Binder edits against a Nannocystis tetratricopeptide repeat-containing protein

The target was a tetratricopeptide repeat-containing protein from Nannocystis.

Target sequence: MSDAPALVSATLAQLYMQQDHLEQARRVVARVLAADPLHGHALALADRLAQRSRARLYAAFQPGRGVVVRWHDAPPDPALHLILAVFRAVPALPGRTSTWITSTRCRAEAGEHTFPIAGGPRPSPASASLCLARLAADGLQVLAVHEAISWPPPPGP

Starting binder: VVRVRFDSEDGEVELEVIVDDDEDPDDVDFPVPGADTPPGKLFVELARRMLRRYLERQRRLRRLRQ

Predicted structure:
């Protein structure tokens, strides 16, 4: 058997996922996305891998405070970050979106963090997305995602 | 309006950009000080991914409302 060079592809990552080798799959996906950040198959696998992570995020907007985040089962890794993205329509500029992104370190297996949101008790309407990600020398790995944190909350069914 | 803060002690990053809803997130400039550093490049990559997901969701919601 020849010793072929390591083949880095989304197909390889998918095979690792099928074998429940999730760490290997994450590394392969990170390398594919480092070379091609818009690789559709690799992005889809990254989403599936985040859903299979043990780490859990819970978040809600609390008026007068901001986006309150709680998490558990985060791995003990000094390169972990919580990243919040807040998206708002710009009233004076139809078809434009204000994108505000902020982050903080995740330094414990479980905990709570509040991202303050400007605008006092009645801030401008927005939608936010949150992720727990590892930003390290071997690349970007998303471990958990919480999307569609809205204020005001969307109307019920 | 763009507000950029990068705090390497806590790894805290803050930026704000205004984008066209039709714009390709790959063409968006994320003016992060230290964006050429390894952590900064990864942050920008994640920011683009989060923006792309949001814009795709908004386009889908607009189609459903037509």
């Amino acid at each position: 058997m020849s010793d072929a060079p390591a083949l880095v592809s989304a197909t390889l990552a998918q095979l690792y996922m099928q074998q429940d080798h999730l760490e290997q799959a994450r590394r392969v996906v990170a390398r594919v996305l480092a070379a091609d950040p818009l690789h559709g198959h690799a992005l889809a696998l990254a989403d599936r891998l985040a859903q299979r992570s043990r780490a859990r995020l819970y978040a809600a907007f609390q008026p007068g405070r901001g986006v309150v985040v709680r998490w558990h089962d985060a791995p003990p890794d000094p390169a972990l970050h919580l990243i919040l993205a807040v998206f708002r329509a710009v009233p004076a500029l139809p078809g434009r979106t204000s994108t505000w992104i902020t982050s903080t370190r995740c330094r414990a297996e479980a905990g709570e963090h509040t991202f303050p949101i400007a605008g006092g008790p009645r801030p401008s309407p927005a939608s936010a997305s949150l992720c727990l990600a590892r930003l390290a020398a071997d690349g970007l790995q998303v471990l958990a995602v919480h999307e569609a944190i809205s204020w005001p909350p969307p109307p019920g069914p | 309006v763009v507000r950029v803060r990068f705090d390497s002690e806590d790894g805290e990053v803050e930026l704000e950009v205004i984008v066209d809803d039709d714009e390709d997130p790959d063409d968006v400039d994320f003016p992060v000080p230290g964006a050429d550093t390894p952590p900064g490049k990864l942050f920008v990559e994640l920011a683009r991914r989060m923006l792309r997901r949001y814009l795709e969701r908004q386009r889908r919601l607009r189609r459903l409302r037509q």

All structures were computed, so every binding effect described here is a prediction rather than a measurement.

Round 1. The binder edits L42→I + R49→M + R53→M + Y54→F greatly reduced predicted binding relative to the starting design, which remained the incumbent. In the original helix, L42 lay against target L135, G139 and L140, R49 met target L43, R53 formed salt bridges with target D47 and E147, and Y54 rested on target F87 and T97. The variant could not be placed reliably on the target, so no particular contact or edit could be blamed.

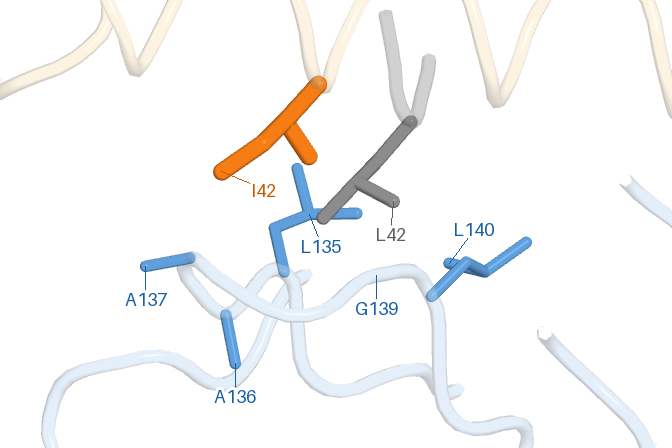
L42→I beside target L135, G139 and L140, with the old side chain gray, the new one orange and target residues blue. These views use one predicted model apiece and draw its polar contacts as dashes; the text counts only contacts that most of the models share.

Round 2. I18→T left predicted binding unchanged. In the binder's second strand, isoleucine had touched target R96 and S98, whereas the smaller, polar threonine kept only R96. Binder E9 also gained a backbone hydrogen bond to target R107. A large hydrophobic side chain appeared unnecessary at position 18, but the edit was not retained.

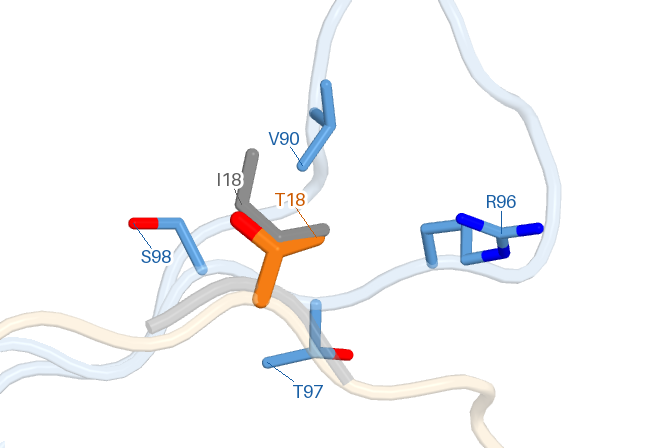
I18→T beside target V90, R96, T97 and S98.

Round 3. With E14→G + D21→W + L42→M + R53→K, predicted binding was reduced. Glycine gave up the hydrogen bond and packing with target W100, and tryptophan in the loop lost the hydrogen bond to target T97. M42 kept leucine's partners, but K53 did not reproduce arginine's salt bridges. Binder M50 also lost target C131, and binder R57 lost target E147. Any of these losses could have contributed.

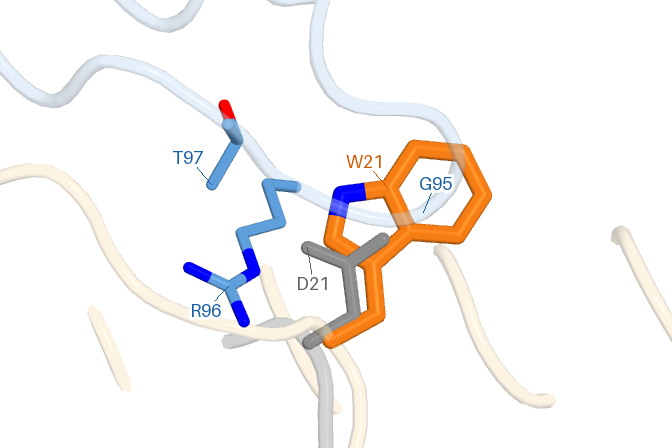
D21→W beside target G95, R96 and T97.

Round 4. Predicted binding was reduced by E16→R + V19→L, both in the second strand. R16 lay against target W100 in place of glutamate's hydrogen bond to target S98. L19 preserved backbone pairing with target T97 but no longer packed against it. Valine's β-branched shape generally suits strands, although this pair did not separate shape from charge reversal.

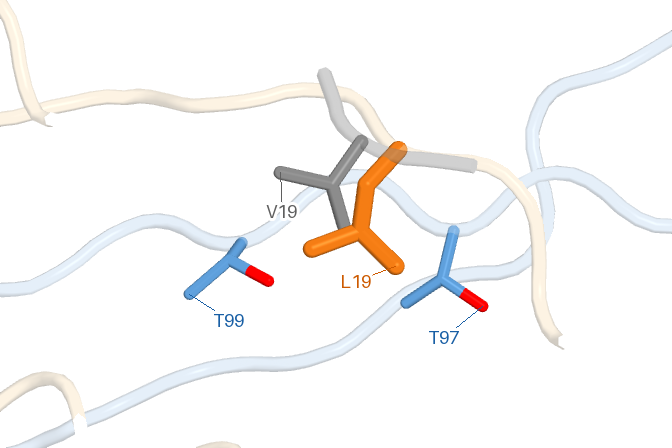
V19→L beside target T97 and T99.

Round 5. D10→K + R53→L reduced predicted binding. Loop position 10 only grazed target R105 and R107 before and after, though lysine brought a like charge near those arginines. L53 made no stable contact, and binder M50 and R57 again lost target C131 and E147, respectively. Either charge repulsion or a disturbed helix interface could explain the result.

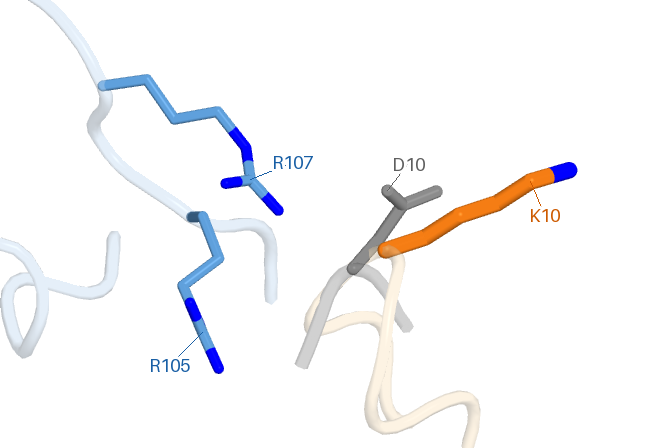
D10→K beside target R105 and R107.

Round 6. L15→V improved predicted binding and gave a new incumbent. Valine kept the strand's backbone hydrogen bond with target I101 but gave up packing there, while binder loop residue F30 settled onto target T99 and I101. The shorter side chain may have made room for the ring. Elsewhere, binder R49 exchanged target L43 for a salt bridge with target D20, and binder D26 and R53 lost target L38 and D47, respectively.

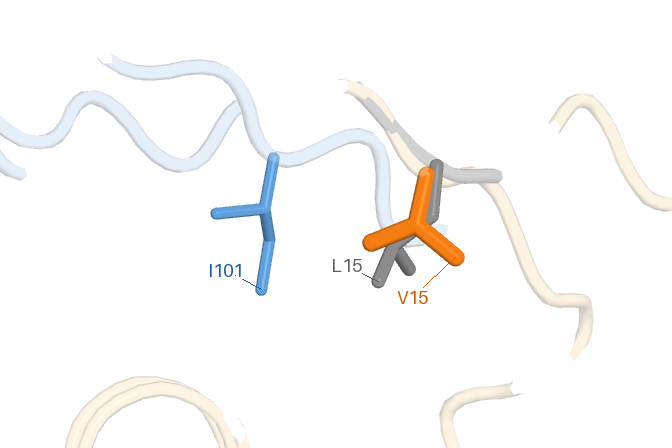
L15→V beside target I101.

Round 7. After V19→Y + A47→V + R49→A + M50→S, predicted binding was greatly reduced. Binder M50 had nestled among target I83, A85, S129, L130 and C131, a largely hydrophobic patch that serine would fill poorly. The other edits enlarged side chains near target T97 and I101 and removed the charge paired with target D20. No reliable bound structure emerged, leaving their individual roles uncertain.

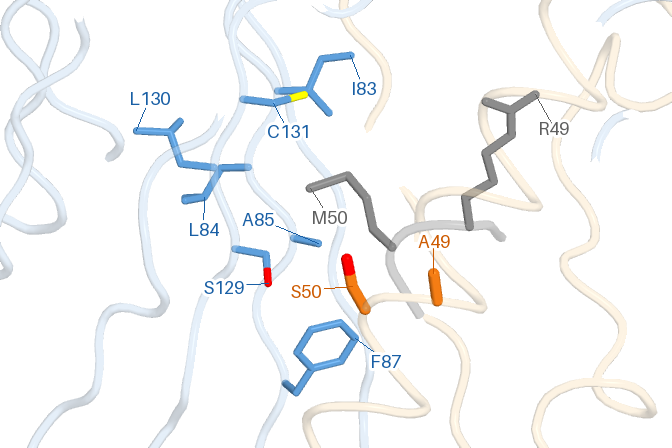
R49→A + M50→S with target I83, A85, S129, L130 and C131.

Round 8. Y54→G reduced predicted binding. Tyrosine had covered target F87 and T97, whereas glycine scarcely reached F87. Binder V19 and F30 also lost their packing, and new contacts with target L38, L43 and A136 did not compensate. Loss of the aromatic surface probably mattered, as might glycine's low helix propensity.

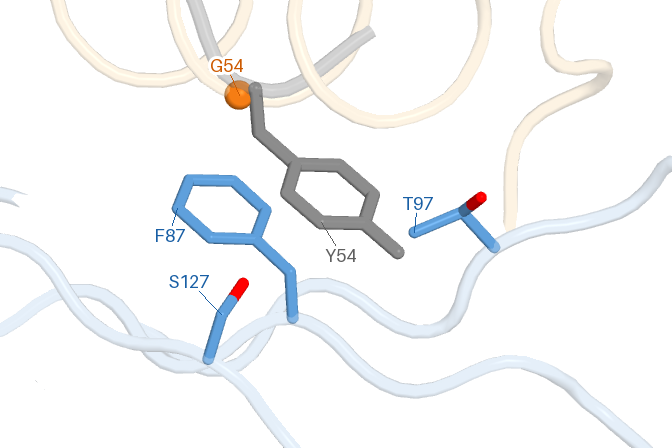
Y54→G beside target F87, T97 and S127.

Round 9. Predicted binding improved with E12→R + V32→I, and both edits were carried forward. Strand residue E12 had leaned on target T104, while R12 only brushed target T102 and S103. Loop position 32 had no lasting target contact in either form, and binder R49 lost its salt bridge to target D20. The contacts did not explain the gain.

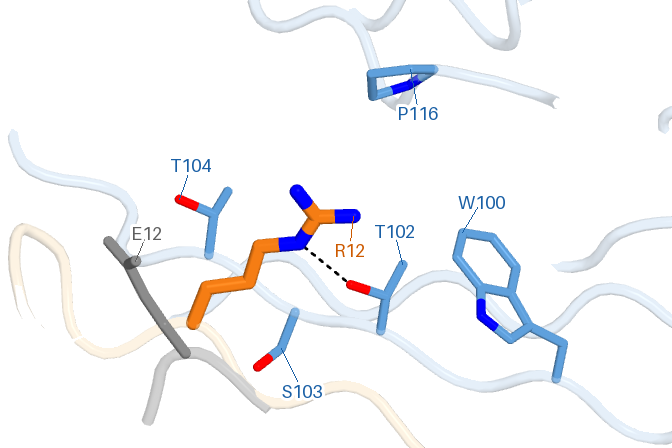
E12→R beside target T102, S103 and T104.

Round 10. V17→L reduced predicted binding. Leucine maintained backbone pairing with target T99 and added packing against it, but binder F30 lost both target T99 and I101. The longer strand side chain may have crowded out the ring, reversing the apparent benefit of round 6.

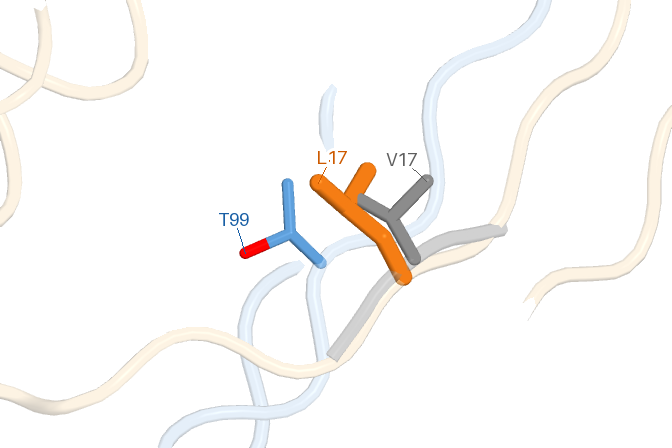
V17→L beside target T99.

Round 11. On its own, L42→I reduced predicted binding. Both isomers touched target L135, G139 and L140, so the contacts offered no explanation. Isoleucine's β-branch may have fitted this helical position less comfortably.

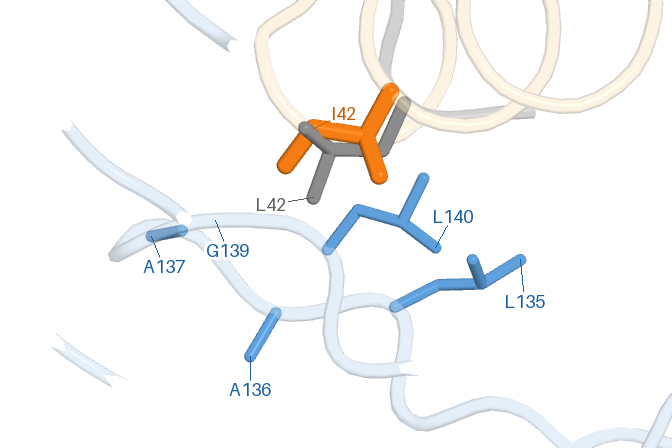
L42→I beside target L135, G139 and L140.

Round 12. The pair V17→L + P39→Q reduced predicted binding. Near the start of the helix, proline had only skimmed target L135, whereas glutamine formed a hydrogen bond with target H81. However, L17 again packed against target T99 as binder F30 lost that contact, and binder E16 and V19 lost a hydrogen bond to target S98 and packing on target T97, respectively. Round 10 suggested that leucine was the likelier cause.

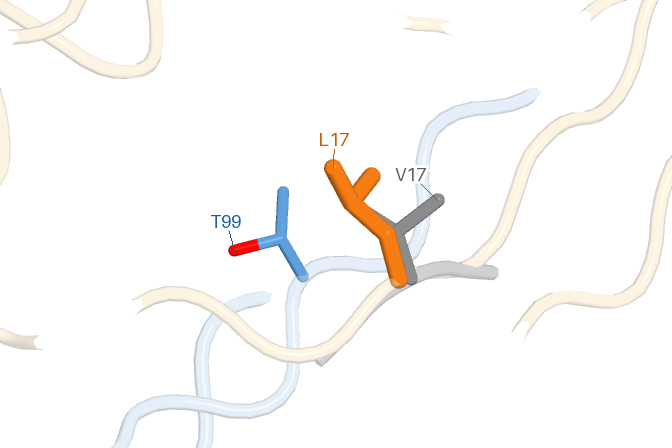
V17→L beside target T99.

Round 13. Predicted binding was reduced with V13→Q + E16→F. Q13 stayed paired with target S103 but lost the backbone hydrogen bond to target T102. F16 lay across target S98 and W100 without glutamate's hydrogen bond. Binder V17 came against target T99 while binder F30 left target T99 and I101, again linking loss of that ring's packing to a poorer prediction.

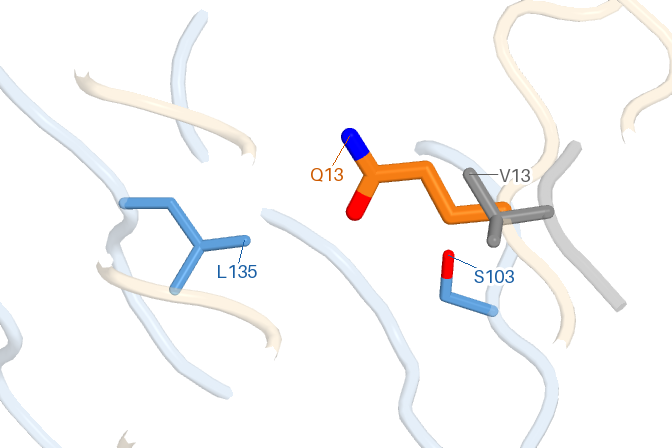
V13→Q beside target S103 and L135.

Round 14. With E16→A, predicted binding was unchanged, and the incumbent stood. Alanine still touched target W100 but could not hydrogen-bond to target S98, while binder D10 gained a salt bridge with target R107. The S98 bond appeared dispensable or readily offset, so its loss alone was unlikely to explain rounds 4 and 13.

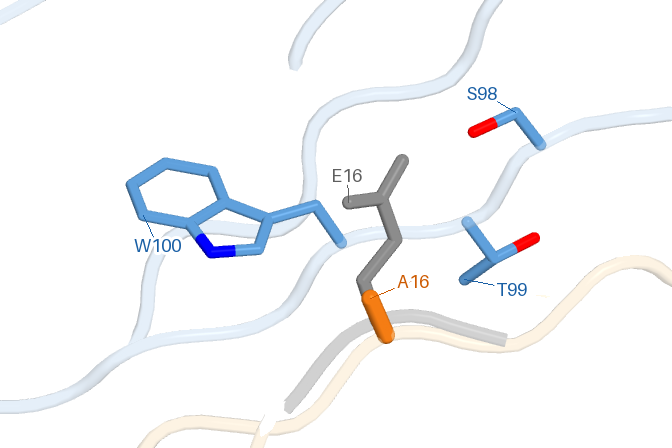
E16→A beside target S98, T99 and W100.

Round 15. G11→Q + V13→T + P39→Q + L42→N improved predicted binding, and all four entered the incumbent. In the strand, Q11 reached target R105 where glycine had lacked a stable contact, and T13 remained paired with target S103. In the helix, Q39 met target A136, while N42 gave up target L135, kept G139 and L140, and hydrogen-bonded to the A136 backbone. Binder E9 and D10 engaged target R107, and binder P38 met target A137. Amide side chains may suit the accessible backbone of this target turn, but no edit could be credited individually.

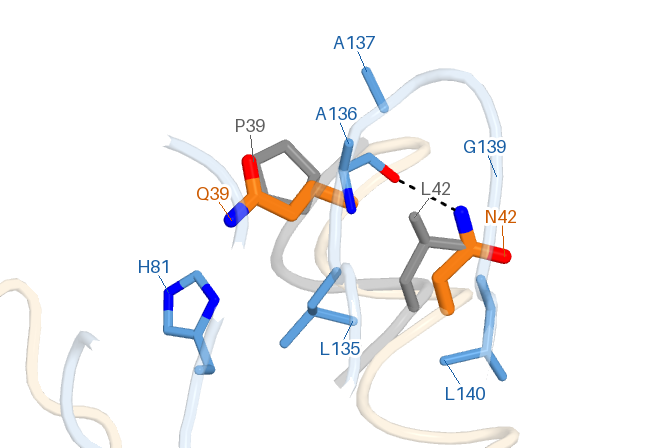
P39→Q + L42→N beside target L135, A136, A137, G139 and L140.

Round 16. R12→Y + F30→A greatly reduced predicted binding. Position 12 remained marginal near target S103, whereas alanine abolished the ring's packing on target T99 and I101. Binder E9 and E14 also lost contacts with target R107 and T102, respectively. Removal of F30 was the likelier cause, although it was not tested alone.

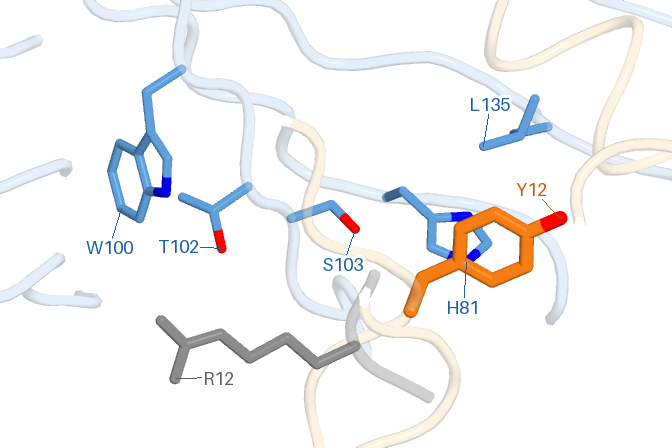
R12→Y beside target W100, T102 and S103.

Round 17. Predicted binding was unchanged by R53→A, which was not kept. The salt bridge to target E147 disappeared, while binder R12 and Y54 gained packing on target S103 and T97, respectively. Arginine was dispensable in this background, which cautioned against blaming rounds 1, 3 and 5 on its removal alone.

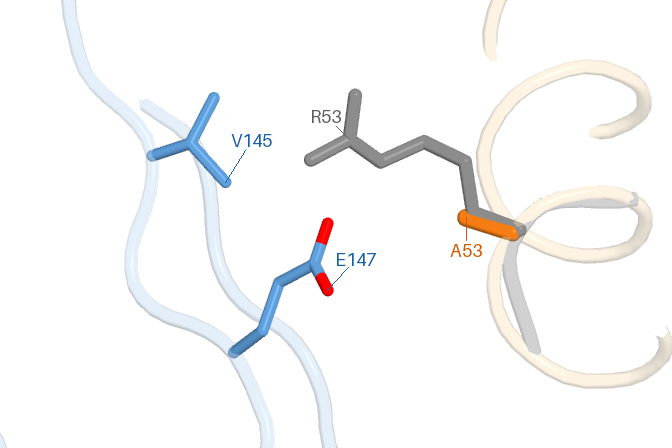
R53→A beside target V145 and E147.

Round 18. E45→R left predicted binding unchanged and the incumbent in place. Both side chains reached from the helix to target L140. Tolerance of the charge reversal suggested that this contact relied on their aliphatic stems.

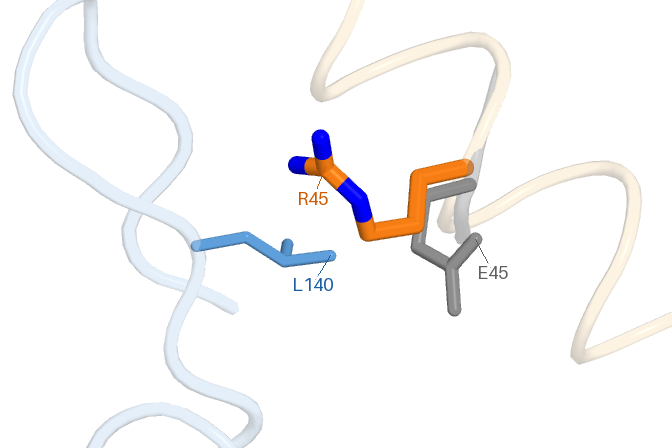
E45→R beside target L140.

The best design was the round 15 incumbent, carrying G11→Q + E12→R + V13→T + L15→V + V32→I + P39→Q + L42→N. Its predicted binding was greatly improved over the start, and its interface was modelled with confidence.

Final binder: VVRVRFDSEDQRTEVEVIVDDDEDPDDVDFPIPGADTPQGKNFVELARRMLRRYLERQRRLRRLRQ

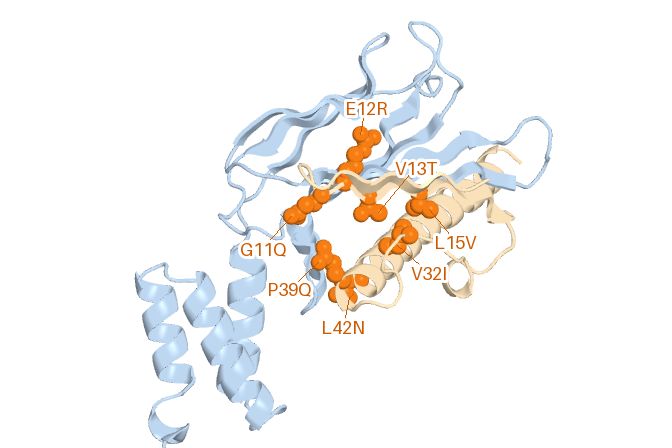
The final complex, with the target pale blue, the binder pale orange and side chains that differ from the start shown as orange spheres.

Overall, the predictions favored a binder strand and adjoining loop whose positions 13, 15, 17, 19 and 21 paired through the backbone with target S103, I101, T99, T97 and G95. Valine was preferred to leucine at binder positions 15 and 17, probably because it left room for binder F30 on target T99 and I101. Binder E14, D20 and D21 supplied polar contacts to target W100, R96 and T97, while acidic D10 and polar Q11 met target R107 and R105.

On the binder helix, the favored design placed hydrophobic L46 and M50 against the target patch around I83 and C131, and L51 and aromatic Y54 against target F87. Amides at binder positions 39 and 42, near target A136, were favored as part of a combined change. Binder positions 16, 18, 45 and 53 each tolerated the single edit tried there. The predictions argued against leucine at 17, isoleucine at 42 and glycine at 54 and, less certainly because other edits accompanied them, against small side chains at 30 and 50.